The target was the type IV pilus assembly protein PilZ from Desulfonatronospira.

Target sequence: MSDFFGEFNFDYETGTRRRAYRISIPGLYVRIRGLEHAFPVQDISATGVAFENTYRQHLDYQPGDEMELDLLIKDRTYLEELKALLVRHRDFMLACEFHDLGLRQEAGLDKLVLEVQKKWIAAKKKKRAEEKNEKT

Starting binder sequence: SRQEFIDENFDLLIEATEDDEELVNIFKRLKREARRGRKREARKEVEKIMERVEETADKEDENTKLILNLIHLAIHLLQ

Co-folded model of the target and the binder:
């Protein structure tokens, strides 16, 4: 239970199962305001994001630090200035919780998560169709 | 709009659970109830489904993860 949702969802705060489940998208990146490089997103939800410091550079951020994040799809900025609290920084992985998002930011994040889920369902159907053809 | 997101999210839930006739019928009903404005009631029923899935399913399974993602988004949208 704690392996996938546990530590990250625990830091979301509440005693209930209202935490969002994380998803990933090829081509989704996060850029921390003030830094030049964008980092690949490992997981994203309506309430948080986890991304990898693929440059393996020292990032002087600790849990509890406030950050502003931009979300990029491919090479274009999708959402800007997302306020986030760093919850976990371990093994070149950073996990953040969004807070104080505006209505436009919330709607954009909801749309993004929904679109990723659509793509995942489509990929699942394609794989199932390929498996059926392979057996026949 | 938010209602369009709710509708689409339920459509995806129905698609993701197509092999379970009971769940398909439940999500179809909840979609109708949310469209009629009974969002709080629909959210409570989705939360019960979430609890059942979390108790019984292999959370390492990718299809289960997808279903839980859709459920969590539904709860968020139905606030």
């Amino acid at each position: 239970m704690s392996d996938f949702f546990g530590e990250f969802n625990f830091d979301y705060e509440t005693g209930t199962r209202r935490r969002a489940y994380r998803i990933s998208i090829p081509g989704l990146y996060v850029r921390i305001r003030g830094l030049e490089h964008a980092f690949p997103v490992q997981d994203i939800s309506a309430t948080g994001v986890a991304f990898e410091n693929t440059y393996r550079q020292h990032l002087d951020y600790q849990p509890g630090d406030e950050m502003e994040l931009d979300l990029l799809i491919k090479d274009r900025t999708y959402l800007e200035e997302l306020k986030a609290l760093l919850v976990r920084h371990r093994d070149f992985m950073l996990a953040c919780e969004f807070h104080d998002l505006g209505l436009r930011q919330e709607a954009g994040l909801d749309k993004l998560v929904l679109e990723v889920q659509k793509k995942w369902i489509a990929a699942k159907k394609k794989k199932r169709a390929e498996e059926k053809n392979e057996k026949t | 709009s938010r209602q369009e997101f709710i509708d689409e999210n339920f459509d995806l839930l129905i698609e993701a659970t197509e092999d379970d006739e009971e769940l398909v019928n439940i999500f179809k009903r909840l979609k109708r109830e949310a469209r009629r404005g009974r969002k709080r009631e629909a959210r409570k029923e989705v939360e019960k489904i979430m609890e059942r899935v979390e108790e019984t399913a292999d959370k390492e399974d990718e299809n289960t993860k997808l279903i839980l993602n859709l459920i969590h988004l539904a709860i968020h949208l139905l606030q």

All structures and outcomes here were computed by prediction, and none was measured in an assay.

## Design 1: E8D and L68I

The predicted effect of binder substitutions E8D and L68I was negligible, so the starting design remained the current lead. In the binder's first helix, the shorter D8 kept the salt bridge to target K118, while shedding both its packing there and the proximity of the like-charged target E115. In the fourth helix, I68 lost the contact L68 had made with target Y21. Binder N69 also left Y21, and H72 lost its hydrogen bond to the backbone of target R19. These contacts were either dispensable or offset by the reduced repulsion.

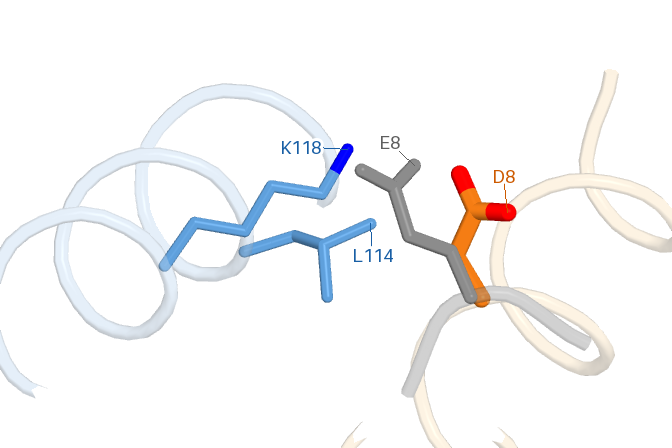
E8D beside target L114 and K118, with the old side chain in gray, the new one in orange and target residues in blue. In every panel, a dashed line is a polar contact in that particular model; the text follows the consensus of the predictions, so the two can differ.

## Design 2: L70Y

L70Y was predicted to be very harmful to binding and was dropped. L70, in the fourth helix, had rested against target Q117. The tyrosine variant could not be placed reliably on the target, perhaps because its large ring did not fit a space suited to a compact aliphatic side chain.

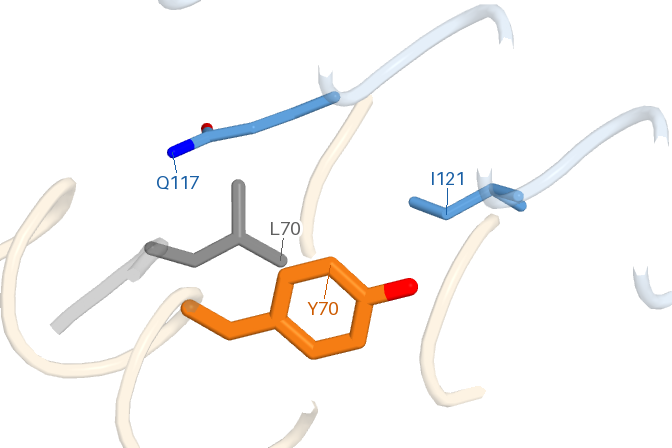
L70Y overlaid on the earlier pose, near target Q117 and I121.

## Design 3: L12R

I would call L12R a heavy loser for predicted binding, and it was set aside. From the first helix, L12 had packed against target K118 and I121. With arginine, no dependable binding mode emerged. A positive charge beside K118 was plausibly a poor replacement for that hydrophobic contact.

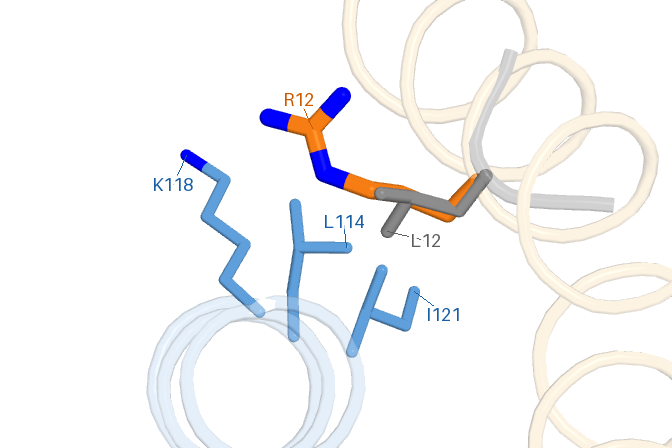
L12R near target L114, K118 and I121.

## Design 4: N9S and R52G

The design with N9S and R52G was predicted to bind far better and became the current lead. N9 in the first helix had packed against target L114, which the smaller S9 only grazed. Position 52, in the third helix, made no lasting target contact as either residue, and binder H72 lost its hydrogen bond to the target R19 backbone. The contacts did not explain the gain, and neither substitution could be credited alone.

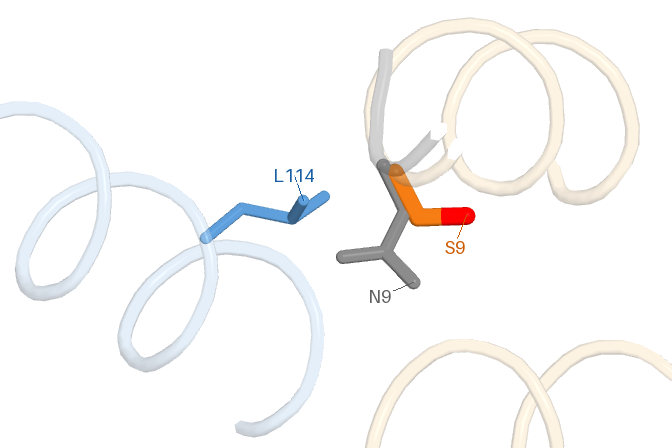
N9S beside target L114, with the old binder overlaid on the new pose.

## Design 5: L12F and K59P

Adding L12F and K59P was expected to make binding much weaker, so neither was kept. The binder adopted a different pose, with F12 against target K111, L114 and E115 instead of leucine's partners, K118 and I121. Loop position 59 stayed clear of the target. Either the bulkier ring or a loop stiffened by proline could have displaced the binder.

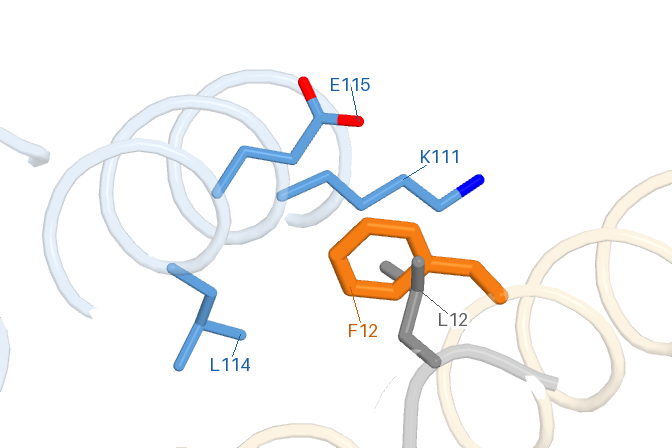
L12F with target K111, L114 and E115, the old binder overlaid on the new pose.

## Design 6: K39F and L70I

The predicted affinity with K39F and L70I exceeded that of the current lead, and both were carried forward. Position 39, in the third helix, had no regular target partner before or after. I70 packed against target Q117 as leucine had, preserving the compact side chain that tyrosine had lacked. Next door, binder N69 gained side-chain and backbone hydrogen bonds to Q117, and binder E18 formed a salt bridge with target R128. The fourth helix may have seated better, although the two substitutions' contributions were not separated.

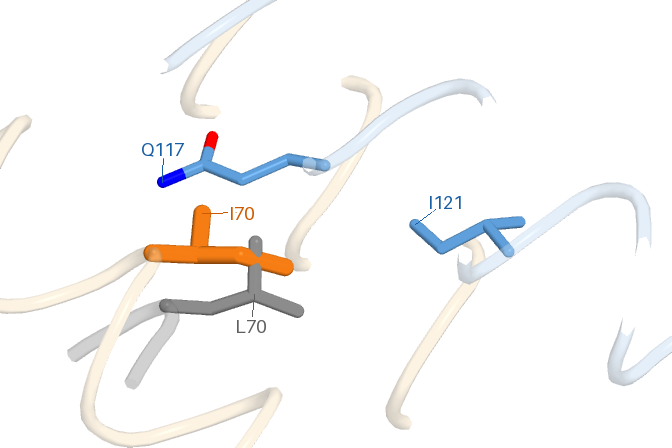
L70I beside target Q117 and I121.

## Design 7: E62F and L73F

E62F and L73F, both in the fourth helix, had essentially no predicted effect on binding and were not adopted. F62 touched target I23, as glutamate had. F73 kept leucine's contacts with target D110, V113 and L114 and also reached A46 and Q117. The pose shifted, bringing new packing from binder E8, L12 and K65. However, binder N63 lost its hydrogen bond to target K124, N69 its backbone bond to Q117, and L77 its contact with D110. Gains and losses appeared to cancel.

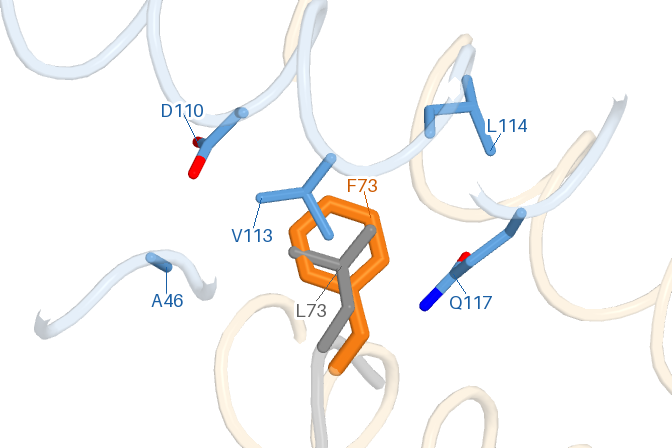
L73F among target A46, D110, V113, L114 and Q117.

## Design 8: K65I

For predicted binding, K65I was inconsequential, and the current lead stood. K65, in the fourth helix, had only brushed target Y21, whereas I65 packed against target W120. Binder E8 and E62 also gained contacts with target L114 and Y12, respectively. Isoleucine against tryptophan was reasonable chemistry, but the added packing brought no clear benefit.

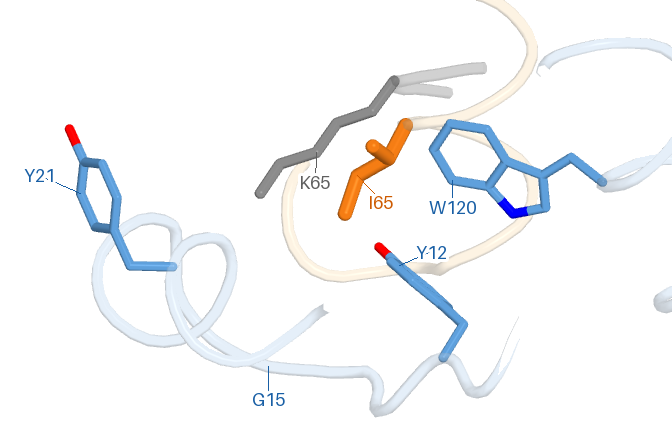
K65I near target Y12, Y21 and W120.

## Design 9: E8N and E54P

I would call E8N with E54P a major setback for predicted binding, and both were discarded. The model found no convincing placement for the binder. Asparagine removed the charge that had paired E8 with target K118, a pairing aspartate had preserved. E54 had not engaged the target, but proline there could have disrupted the third helix. Either change might have been responsible.

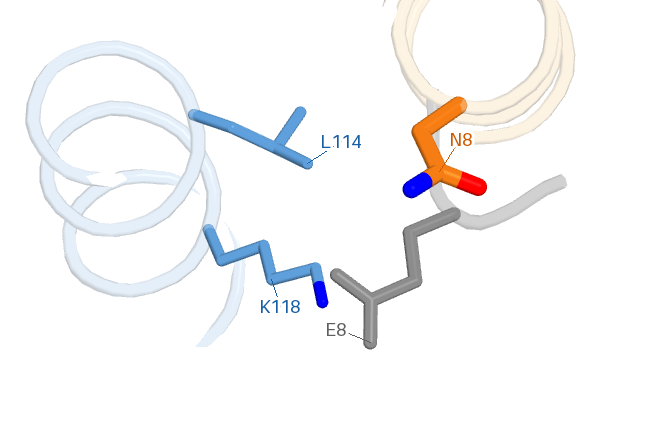
E8N near target L114 and K118.

## Design 10: E8W and L12E

Binding with E8W and L12E was predicted to be far worse than with the current lead, which was retained. In a different pose, W8 gave up the salt bridge to target K118, packed against K111, L114 and E115, and hydrogen-bonded to E115. E12 took over the K118 salt bridge and still packed there, but lost target I121. The new contacts apparently could not replace the original arrangement of an acid at 8 and a leucine at 12.

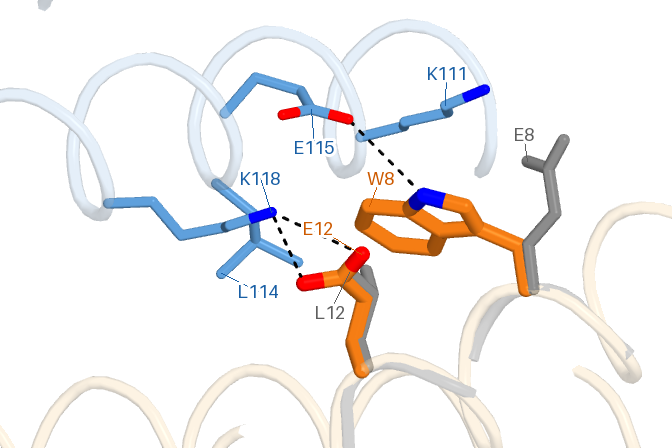
E8W and L12E with target K111, L114, E115 and K118, the old binder overlaid on the new pose.

## Design 11: L12F

Adding L12F alone was expected to weaken binding sharply, and it was rejected. Leucine's fit against target K118 and I121 gave way to an uncertain pose, so phenylalanine was damaging even without K59P. Together with the arginine and glutamate designs, this suggested that the site required leucine's size and shape as well as its hydrophobicity.

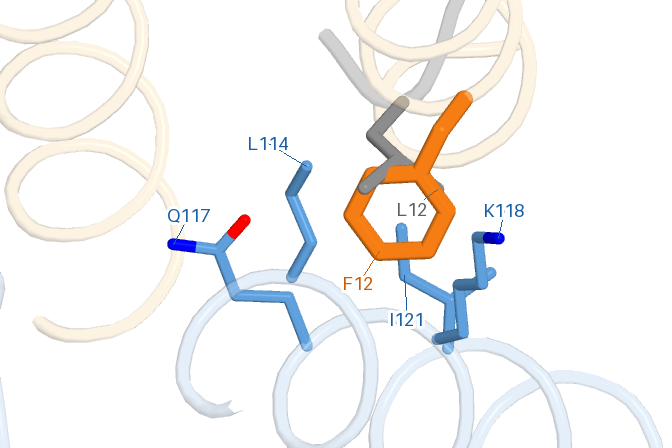
L12F overlaid on the earlier pose, near target L114, Q117, K118 and I121.

## Design 12: L73I

The predicted affinity with L73I trailed far behind that of the current lead, so leucine stayed. L73 had packed against target D110, V113 and L114, while the isoleucine variant had no reliable pose. Since the larger phenylalanine had been tolerated in Design 7, the likely problem was branching at the beta carbon, which puts bulk close to the helix backbone.

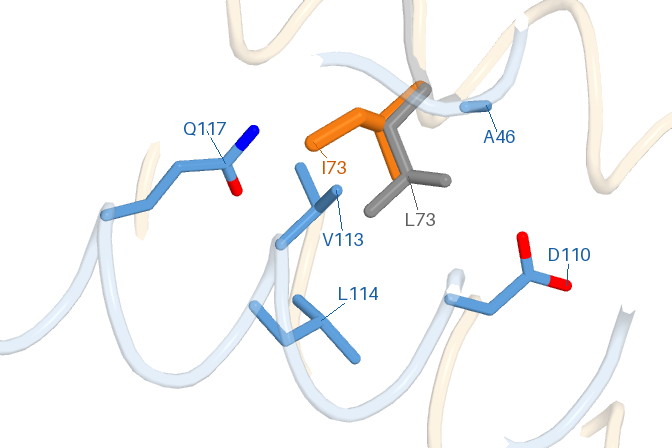
L73I overlaid on the earlier pose, near target D110, V113 and L114.

## Design 13: N69H

The predicted effect of N69H on binding was favorable, making this design the current lead. N69 had hydrogen-bonded to the backbone of target I44 and, through both side chain and backbone, to target Q117. Histidine kept these bonds, added one to target D43, and packed against target F5, Q117 and W120. Its polar ring seemed to suit a site combining hydrogen-bond partners with aromatic surfaces. Elsewhere, binder E8 and K65 gained packing on target L114 and W120, respectively, while L73 lost touch with D110.

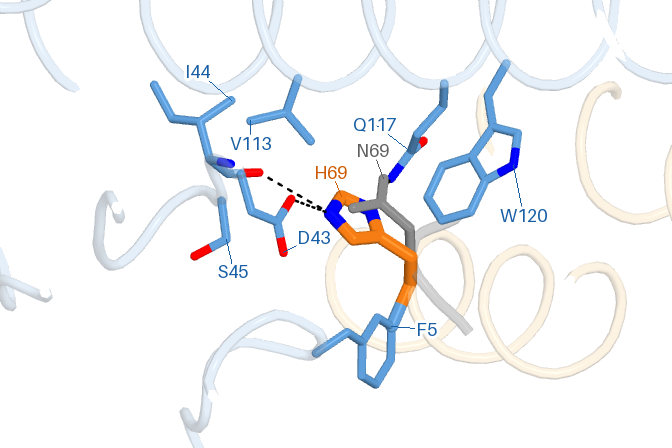
N69H among target F5, D43, I44, Q117 and W120.

## Design 14: E15N and L66P

E15N with L66P was severely harmful to predicted binding and was not kept. E15, in the first helix, had packed against target I121 and K125 and formed a salt bridge with K125. L66, in the fourth, had covered target W120 and I121. The variant yielded no trustworthy pose. Proline probably distorted the main binding helix, but the lost charge could also have mattered.

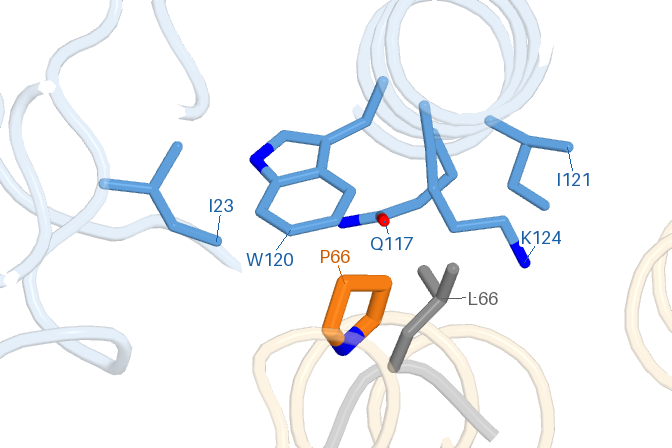
L66P near target Q117, W120 and I121.

## Design 15: H69L

I would call H69L a loser by a wide margin for predicted binding, so histidine remained. L69 still packed against target Q117 and W120 and kept its backbone hydrogen bond to Q117. It lost the side-chain hydrogen bonds to target D43, I44 and Q117, along with packing on target F5. Because asparagine had also served here, polar bonding looked more important than hydrophobic bulk.

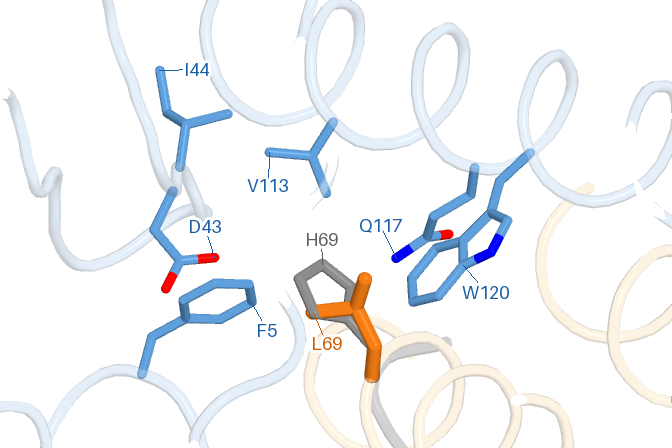
H69L among target F5, D43, I44, Q117 and W120.

## Design 16: L73H

L73H was predicted to bind better than the current lead and replaced it. H73 kept leucine's packing against target V113 and L114, restored contact with target D110, and hydrogen-bonded to that aspartate. Like leucine and phenylalanine, histidine has no beta branch, and its ability to bond with the carboxylate probably supplied the advantage.

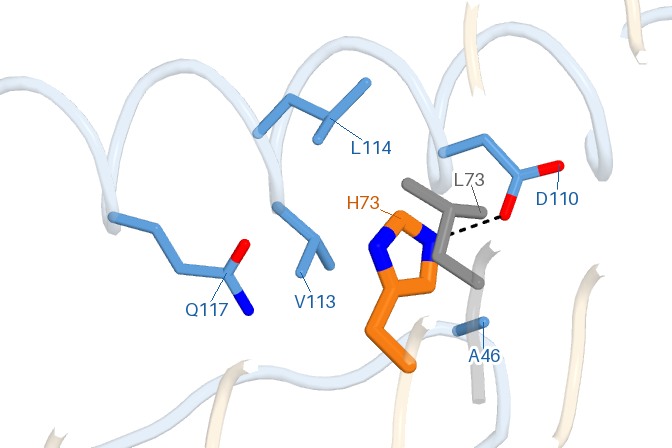
L73H beside target D110, V113 and L114.

## Design 17: I75V

Adding I75V was expected to leave binding about the same, and it was not carried forward. Neither residue at this fourth-helix position made a persistent target contact, which fitted the neutral result. Binder N63 lost its packing against target K124 without evident cost.

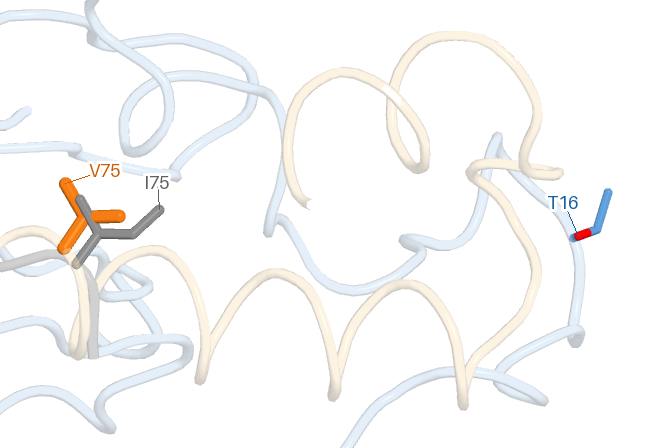
I75V with target T16.

## What the predictions favored

The best design overall was Design 16, carrying N9S, K39F, R52G, N69H, L70I and L73H. It had a confidently modelled interface and far better predicted binding than the start.

Final binder sequence: SRQEFIDESFDLLIEATEDDEELVNIFKRLKREARRGRFREARKEVEKIMEGVEETADKEDENTKLILHIIHHAIHLLQ

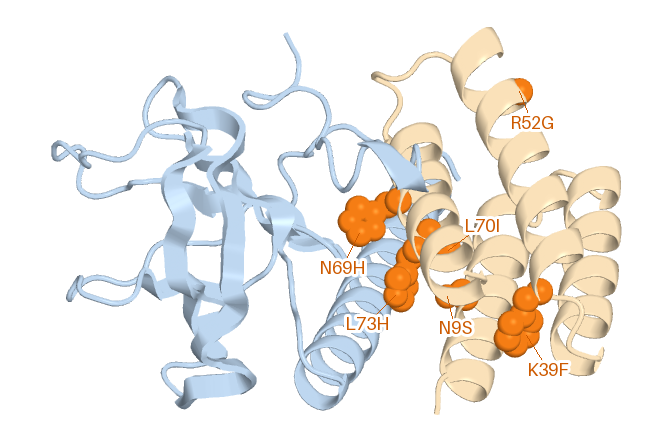
The whole final complex, with the target in pale blue, the binder in pale orange and side chains that differ from the start as orange spheres.

The binder's first and fourth helices carried the interface, mainly against the target helix spanning A107 to R128. On the first, the predictions favored leucine at 12 against target K118 and I121. Binder F5 covered target A107, D110, K111 and L114, while the acids E8, E15 and, in the following loop, D19 paired with target K118, K125 and R128. These four were not tested individually.

On the fourth helix, the predictions favored histidine at 69, bonding to target D43, I44 and Q117 while packing against Y21 and W120, and histidine at 73, bonding to target D110 while covering V113 and L114. Position 70 suited a compact aliphatic residue against Q117, and every lead kept L66 against W120 and I121. Positions 65 and 75 tolerated the changes tried.

The predictions argued against charged or aromatic residues at 12, leucine at 69, tyrosine at 70 and isoleucine at 73. Prolines and loss of the acid at 8 or 15 also warranted caution, though they appeared only in paired substitutions. Extra hydrophobic contact did not by itself improve predicted binding, whereas both single substitutions that helped combined packing with a new hydrogen bond to a target aspartate.